Side-chain substitutions in a minibinder against CorA

The starting design is an 83-residue minibinder that meets its target with its first helix, the loop after it, and its third helix. The target is the magnesium and cobalt transport protein CorA from Bacteroidota, and the sequence used may be just one domain of it. All structures and effects on binding described here are computed estimates, and none has been tested by experiment.

Target sequence: MKRPEIHKNSKVKAMNKGKLDWIIDQYLLEKIDESTFCNEYHNLFVNEMDVSTFTDIEYVIFSNLSDISQRFTEYKEDFKLWKGFVTAEELKQKVVETKARLKEQK

Starting design: MSEVVNEIAEELSRSASKYKPKSEEAREAFEEVILKNREKLKKLSKEELLKVFKVAYHLFFRGRAGVEEDELYQEILKEIENQ

This is the structural model for those sequences.
């Protein structure tokens, strides 16, 4: 018997910003690659977080990383179109920076 | 002109960051940014305009080969040129 209402019962979003911290750690521990991290982080931030619970500074920190993850490309030729794309190396640097900024907020 | 392309690309990026790629909301947001910037876009060369759309397609739709041949691109291009 299938449960079509499981999707509706899943309306309770993950409101714990610890999920964002957790996925950051998964990437830094090399348990997931850049593409997986960027897709999951962006999806969590945009679709699953209740951002009303963030302080203003937390929102800025997490939002900036979401923007960076969205601009990530694995294709070198994309940089011919726009210098605003993000490399894997730059992504790593920004994730490390984000982690440090979050520690400063406790 | 490349400065204008960069400015519009930055605006596209900020808009796209709010939505799940390929969603209907993303498509609507993409069109809103394009139409809002119609006057600037009309001043771009063909090559510059294509760059803007390729950036937008990556950000809003996860980039596809053949942007020039895409129906949505062609429809919006006609709207920009006609209005």
């Amino acid at each position: 018997m299938k449960r079509p209402e499981i999707h509706k019962n899943s309306k309770v979003k993950a409101m714990n910003k610890g999920k964002l911290d957790w996925i950051i750690d998964q990437y830094l521990l090399e348990k997931i690659d850049e593409s997986t991290f960027c897709n999951e982080y962006h999806n969590l931030f945009v679709n699953e977080m209740d951002v009303s619970t963030f302080t203003d500074i937390e929102y800025v920190i997490f939002s900036n990383l979401s923007d960076i993850s969205q601009r990530f490309t694995e294709y070198k030729e994309d940089f011919k179109l726009w210098k605003g794309f993000v490399t894997a190396e730059e992504l790593k640097q920004k994730v490390v920076e984000t982690k440090a900024r979050l520690k400063e907020q406790k | 002109m490349s400065e204008v392309v960069n400015e519009i690309a930055e605006e596209l990026s900020r808009s796209a960051s709010k939505y799940k790629p390929k969603s209907e909301e993303a498509r609507e947001a993409f069109e809103e940014v394009i139409l809002k910037n119609r006057e600037k876009l009309k001043k771009l060369s063909k090559e510059e305009l294509l760059k803007v759309f390729k950036v937008a397609y990556h950000l809003f739709f996860r980039g596809r080969a053949g942007v020039e041949e895409d129906e949505l691109y062609q429809e919006i291009l006609k709207e920009i040129e006609n209005q």

The binder's first helix gathers N6, A9, E10 and S13 around the target's W82, and S13 and S17 meet the target's D67. The backbones of binder residues A16 and Y19 form hydrogen bonds with the target's Q70 and H42, respectively, and the binder's P21 rests against H42. From the third helix, K54, V55, H58 and L59 cover a patch that includes the target's L81, W82 and F85. Each new design is built from, and compared with, the working design, which is initially this starting sequence.

What does a positive charge in the first helix do, with S13→K?

Prediction: Binding is essentially unchanged. The binder's serine makes a hydrogen bond to the target's D67 and touches W82. Lysine forms a salt bridge with D67 instead, keeps W82 and reaches the target's R71. The new ion pair may be offset by the cost of ordering a flexible side chain beside a like charge. The working design keeps serine.

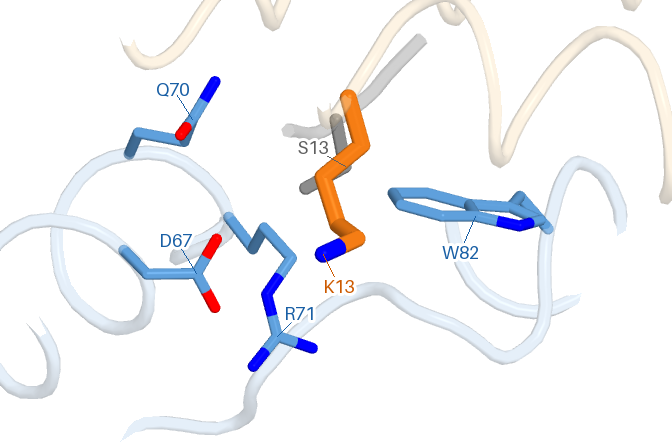
S13→K, with the binder's old side chain in gray, its new one in orange, and target residues D67, Q70, R71 and W82 in blue. The close-ups each come from a single predicted structure, whose polar contacts are dashed; the text counts only contacts that most of the models share.

How does the third helix respond to an aromatic ring, with V55→Y?

Prediction: This design is expected to be a weaker binder. Valine nestles against the target's L81, W82 and F85, a hydrophobic cluster well suited to a compact, nonpolar side chain. With tyrosine, the modeled complex has no reliable arrangement, so new contacts cannot be described. The ring may simply be too large for the space. V55 stays.

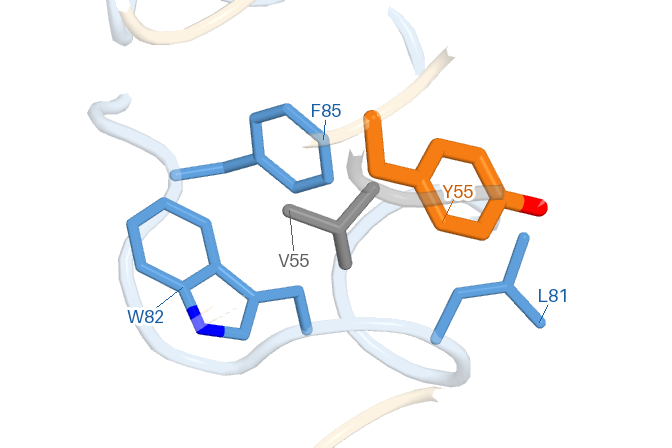
V55→Y, shown with target residues L81, W82 and F85.

What follows from reversing a charge on the same helix, with K51→E?

Prediction: Affinity is reduced. The lysine only grazes the target's K80 and L81, and the glutamate version cannot be placed on the target with any certainty. One might expect an acid to suit the neighborhood of K80, but these sparse contacts do not explain the outcome. The lysine is retained.

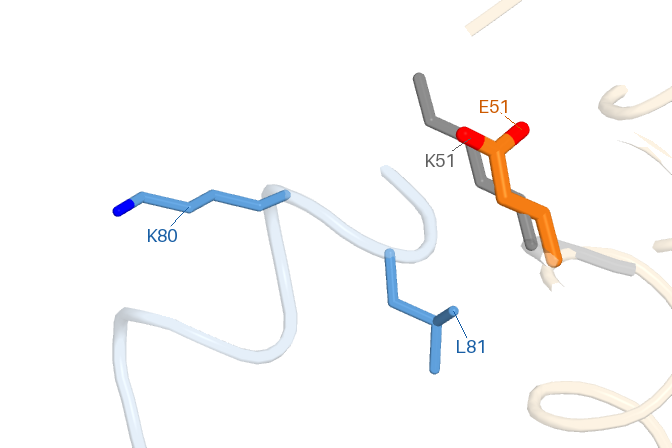
K51→E, shown with target residues K80 and L81.

What happens when Y19→T in the loop is paired with K51→Y in the third helix?

Prediction: The pair is tolerated, with no clear gain. Threonine keeps the hydrogen bond that binder position 19 makes to the target's H42, which makes sense because that bond comes from the backbone. Tyrosine at 51 lies against the target's L81, which lysine only skims. Opposing effects could be hidden within the pair, and neither substitution is carried forward.

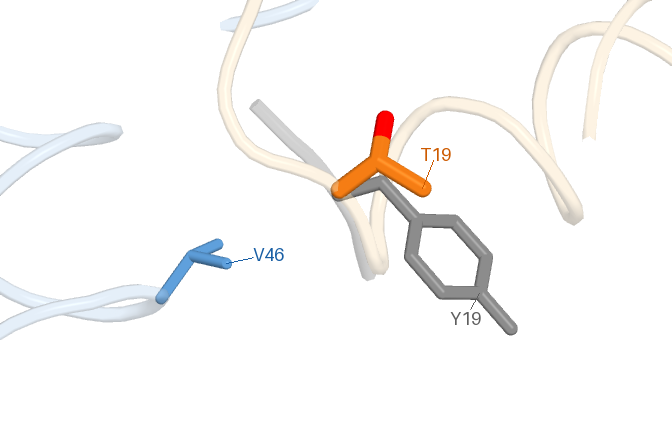
Y19→T, shown with target residue V46.

What comes of adding a hydroxyl to the first helix, with A16→S?

Prediction: Binding is improved. Alanine can hydrogen-bond to the target's Q70 only through its backbone, whereas serine bonds to it through the side chain. A glutamine amide can both donate and accept hydrogen bonds, and a hydroxyl probably offers it a good partner with little added bulk. S16 enters the working design.

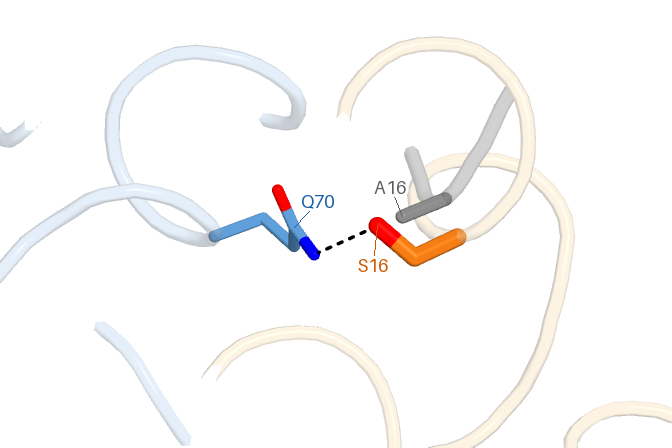
A16→S, shown with target residue Q70.

How does a hydrophobic residue fare in the loop after the third helix, with R62→I?

Prediction: The substitution is damaging. The binder's arginine hydrogen-bonds to the target's N39 and to the backbone of Q70. Isoleucine has neither the reach nor the side-chain donors to do this, and the design no longer settles into a dependable position in the model. The arginine likely ties this loop to a polar part of the target, and it remains in place.

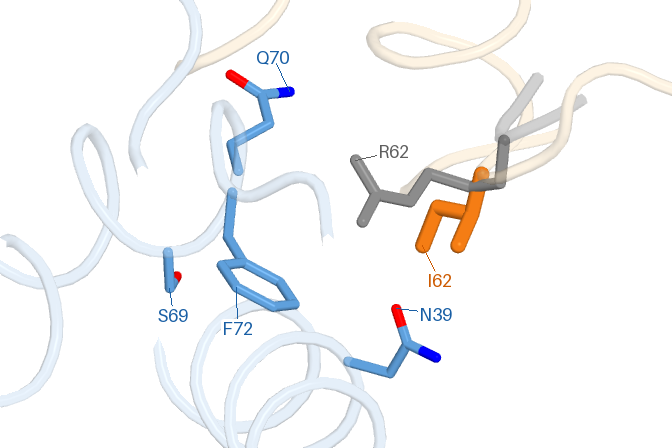
R62→I, shown with target residues N39, S69, Q70 and F72.

What is the effect of a proline in the loop after the first helix, with K20→P?

Prediction: The substitution is expected to enhance affinity. Lysine and proline both lie against the target's N47, so the contacts reveal little. Proline restricts backbone rotation, and it may hold the loop closer to its bound shape, lowering the cost of ordering it. The working design now carries S16 and P20.

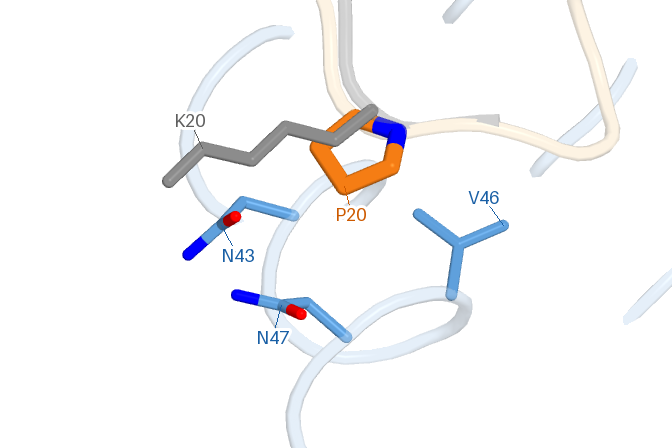
K20→P, shown with target residues N43, V46 and N47.

What does a longer aliphatic side chain do in the first helix, with A9→L?

Prediction: Binding is reduced. Leucine touches the target's W82 just as alanine does, but the binder's M1 and E10 lose contact with that tryptophan, and N6 loses its hydrogen bond to it. In this setting, the extra bulk seems to push neighboring residues away from the ring. Alanine is kept.

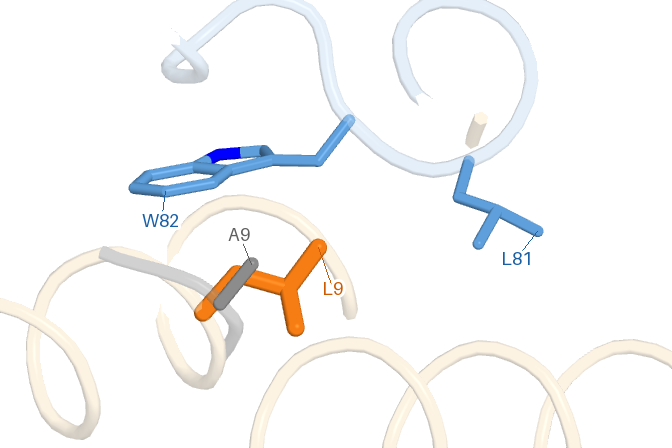
A9→L, shown with target residues L81 and W82.

What if both S13→M and S16→K are made in the first helix?

Prediction: This design is expected to be a much weaker binder. Methionine at 13 leaves the target's W82 and lies against D67 and R71, while lysine at 16 still hydrogen-bonds to the target's Q70 and presses against it. The binder's E10 gains a salt bridge with R71, but its L59 loses both contact with R71 and a backbone hydrogen bond to Q70. Two longer side chains may crowd this region, though the loss cannot be assigned to either alone. Both serines stay.

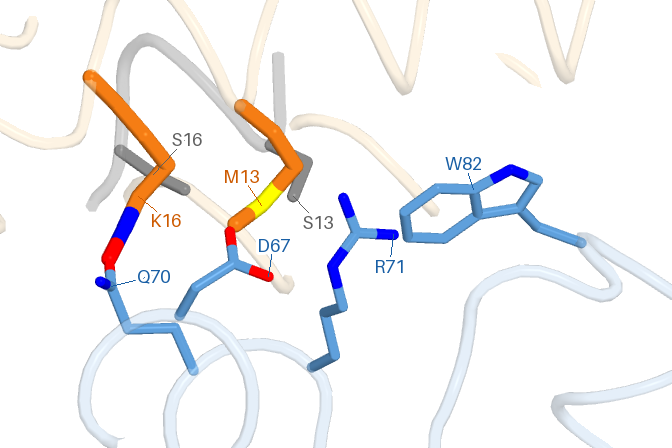
S13→M and S16→K, shown with target residues D67, Q70, R71 and W82.

How does a ring compare with a branched chain in the third helix, with L59→F?

Prediction: Affinity is greatly reduced. Leucine fits among the target's Q70, R71, W82 and F85, and its backbone hydrogen-bonds to Q70. Phenylalanine loses F85 and that bond. The binder's H58 picks up a bond to the backbone of Q70, but its R62 lets go of the target's N39. Both side chains are hydrophobic, so shape is the likely issue, with the flat ring disturbing the fit nearby. L59 is retained.

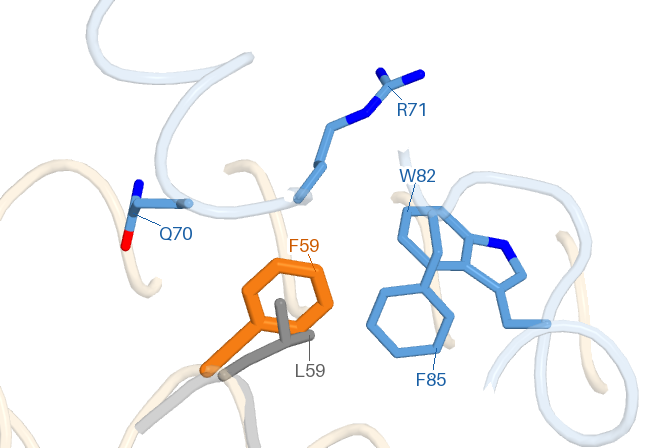
L59→F, shown with target residues Q70, R71, W82 and F85.

What does an aromatic residue do in the loop after the first helix, with P21→Y?

Prediction: The substitution is advantageous. Proline touches only the target's H42, while tyrosine spreads across N39, H42 and Q70. Its backbone also hydrogen-bonds to the target's N43, and unlike proline it has an amide hydrogen to offer. The binder's S16, S17 and H58 gain hydrogen bonds with Q70, although L59 loses contact with the target's R71. A broad ring seems to suit this surface of amides and a histidine. Y21 joins the working design.

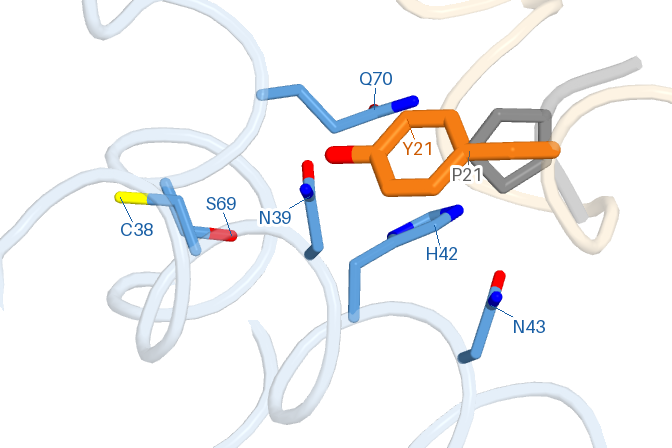
P21→Y, shown with target residues C38, N39, H42, N43, S69 and Q70.

And with a small amide at that position, Y21→N?

Prediction: Binding is reduced. Asparagine keeps the backhold on the target's N43 through the main chain and hydrogen-bonds to N39 and Q70, but it gives up the ring's close contact with N39, H42 and Q70. The binder's S16, S17 and H58 each lose a bond with Q70. In return, L59 regains the target's R71 and R62 bonds to the backbone of F72. The comparison suggests that covering this polar surface matters more than matching it with a polar side chain. Tyrosine stays.

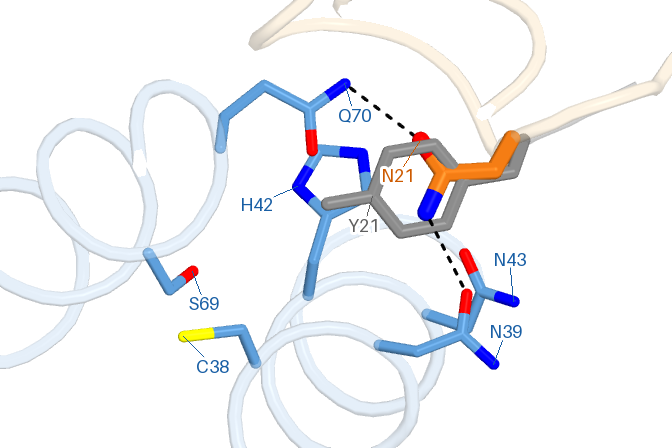
Y21→N, shown with target residues C38, N39, H42, N43, S69 and Q70.

What results from combining M1→S at the amino terminus with S13→F in the first helix?

Prediction: This design is expected to be a stronger binder. Neither residue at position 1 makes lasting contact with the target. At 13, serine touches only the target's W82 in the working design, whereas phenylalanine lies against D67, R71 and W82. The binder's R62 also reaches the target's C38, while the backbones of S16 and S17 lose their bonds to Q70. An aromatic ring can pair well with both arginine and tryptophan, making F13 the plausible source of the gain, though it is not tried alone. Both substitutions are carried forward.

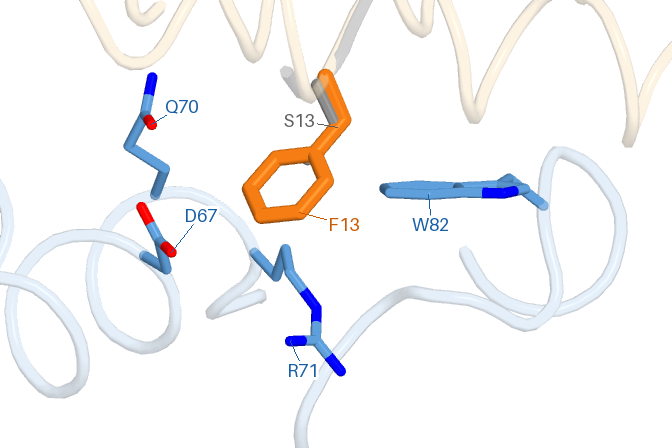
S13→F, shown with target residues D67, Q70, R71 and W82.

What happens on removing a hydroxyl from the first helix, with S17→A?

Prediction: Binding is about the same. Serine and alanine alike sit at the fringe of the target's H42, V46, D67 and Q70, so the hydroxyl appears to contribute little. The working design keeps S17.

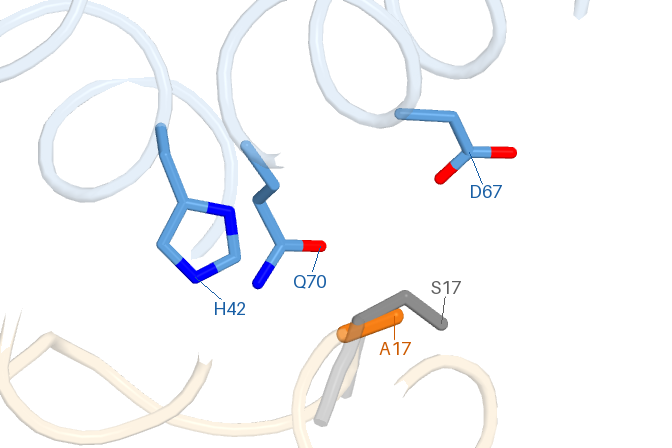
S17→A, shown with target residues H42, D67 and Q70.

How does A9→L behave in the present working design?

Prediction: This time the substitution is tolerated. Leucine again replaces alanine against the target's W82, and the only contact lost is between the binder's R62 and the target's C38. The earlier losses around W82 do not recur, perhaps because the first helix now depends less on those contacts. A substitution's effect can depend on the surrounding sequence. With nothing gained, A9 stays.

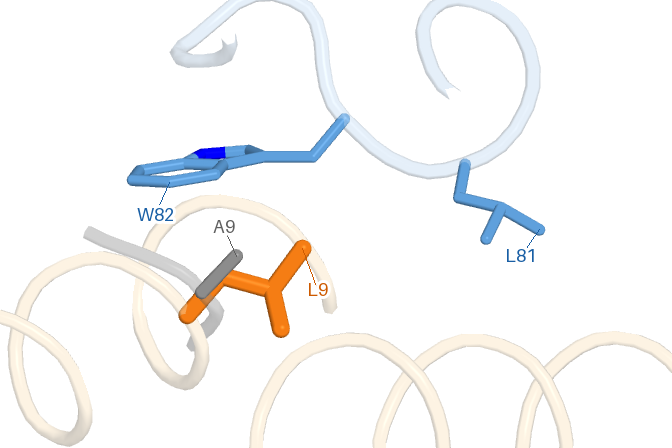
A9→L in the updated working design, shown with target residues L81 and W82.

What does a hydroxyl on the first helix's ring do, with F13→Y?

Prediction: The substitution is expected to reduce affinity. Tyrosine keeps the target's R71 and W82 but shifts from D67 to Q70. In the first helix, V5 gains contact with the target's L81, N6 bonds to the backbone of K83, and the backbone of S16 bonds to Q70. In the third, however, K54 loses L81, V55 loses W82, and H58 loses its bond to Q70. Making room for the hydroxyl may tilt the binder at the third helix's expense. Phenylalanine remains.

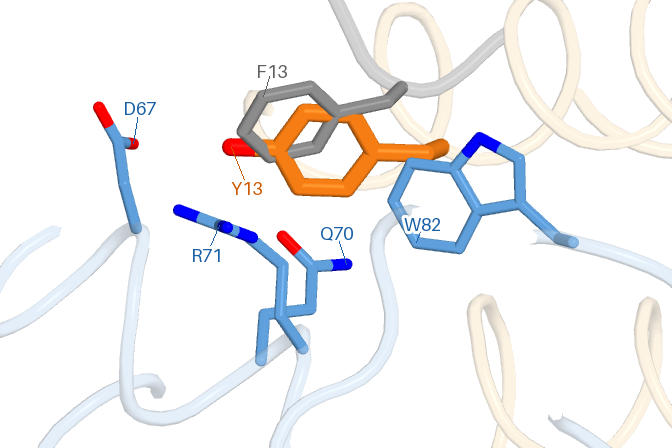
F13→Y, shown with target residues D67, Q70, R71 and W82.

What comes of shortening a side chain early in the first helix, with N6→A?

Prediction: Affinity is effectively unchanged. In the working design, asparagine only brushes the target's L81, W82 and K83, and alanine just skims W82. The hydrogen bond seen in the starting design is already absent, so there is probably little to lose. N6 is left as it is.

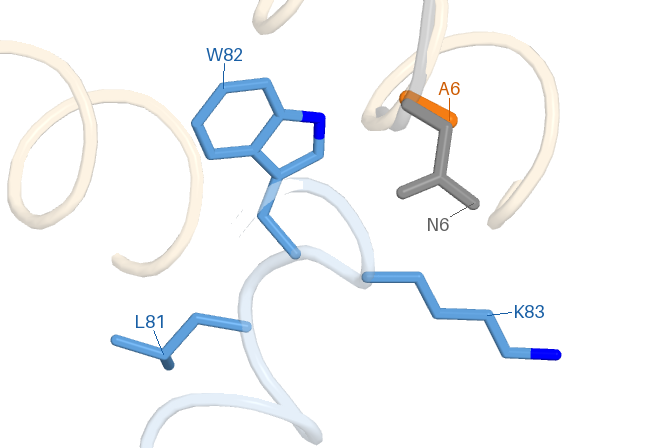
N6→A, shown with target residues L81, W82 and K83.

How does exchanging an acid for a nonpolar residue in the first helix play out, with E10→V?

Prediction: Binding is reduced. Both side chains make only marginal contact with the target's W82. The binder's N6 gains a hydrogen bond to W82 and its S16 a backbone bond to Q70, while R62 loses the target's C38. These shifts offer no clear explanation, though valine's poorer fit to helical backbones may contribute. Glutamate is kept.

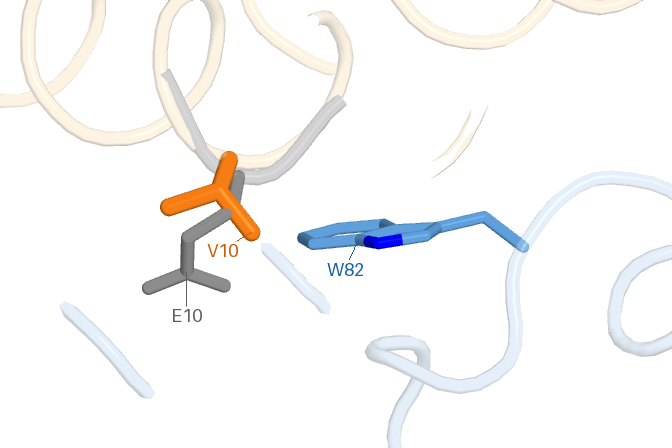
E10→V, shown with target residue W82.

The best design overall carries M1→S, S13→F, A16→S, K20→P and P21→Y. Its predicted binding is greatly improved over the starting design, and its interface is modeled with confidence.

Final design: SSEVVNEIAEELFRSSSKYPYKSEEAREAFEEVILKNREKLKKLSKEELLKVFKVAYHLFFRGRAGVEEDELYQEILKEIENQ

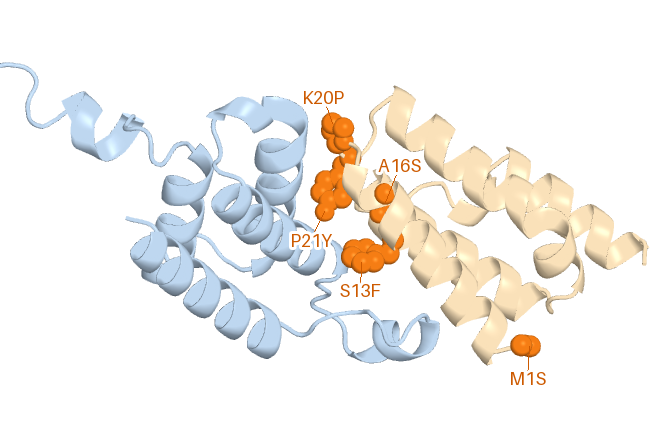
The whole final complex, with the target in pale blue, the binder in pale orange, and the side chains that differ from the start as orange spheres.

Against this target, the predictions favor aliphatic side chains at binder positions 55 and 59, with valine against the target's L81, W82 and F85, and leucine against Q70 and W82. Aromatic rings are favored elsewhere: phenylalanine at 13, against the target's D67, R71 and W82, and tyrosine at 21, across H42, N43 and Q70. Proline is preferred at 20, where it finally rests against the target's V46.

The polar side of the interface centers on the target's Q70. Here the predictions favor a small hydroxyl at binder position 16 and an arginine at 62, which bonds to the target's N39 and the backbones of S69 and Q70. The binder's H58 and K51 also bond to the target's backbone, and its R64 forms a salt bridge with D78, though H58 and R64 are never varied. Positions 6 and 17 accept alanine, and leucine at 9 brings no predicted benefit.

The predictions argue against the aromatic replacements at 55 and 59, isoleucine at 62, glutamate at 51, valine at 10, asparagine at 21, tyrosine in place of phenylalanine at 13, and methionine at 13 combined with lysine at 16. They favor fitting each side chain's shape to its site while preserving the hydrogen bonds around it.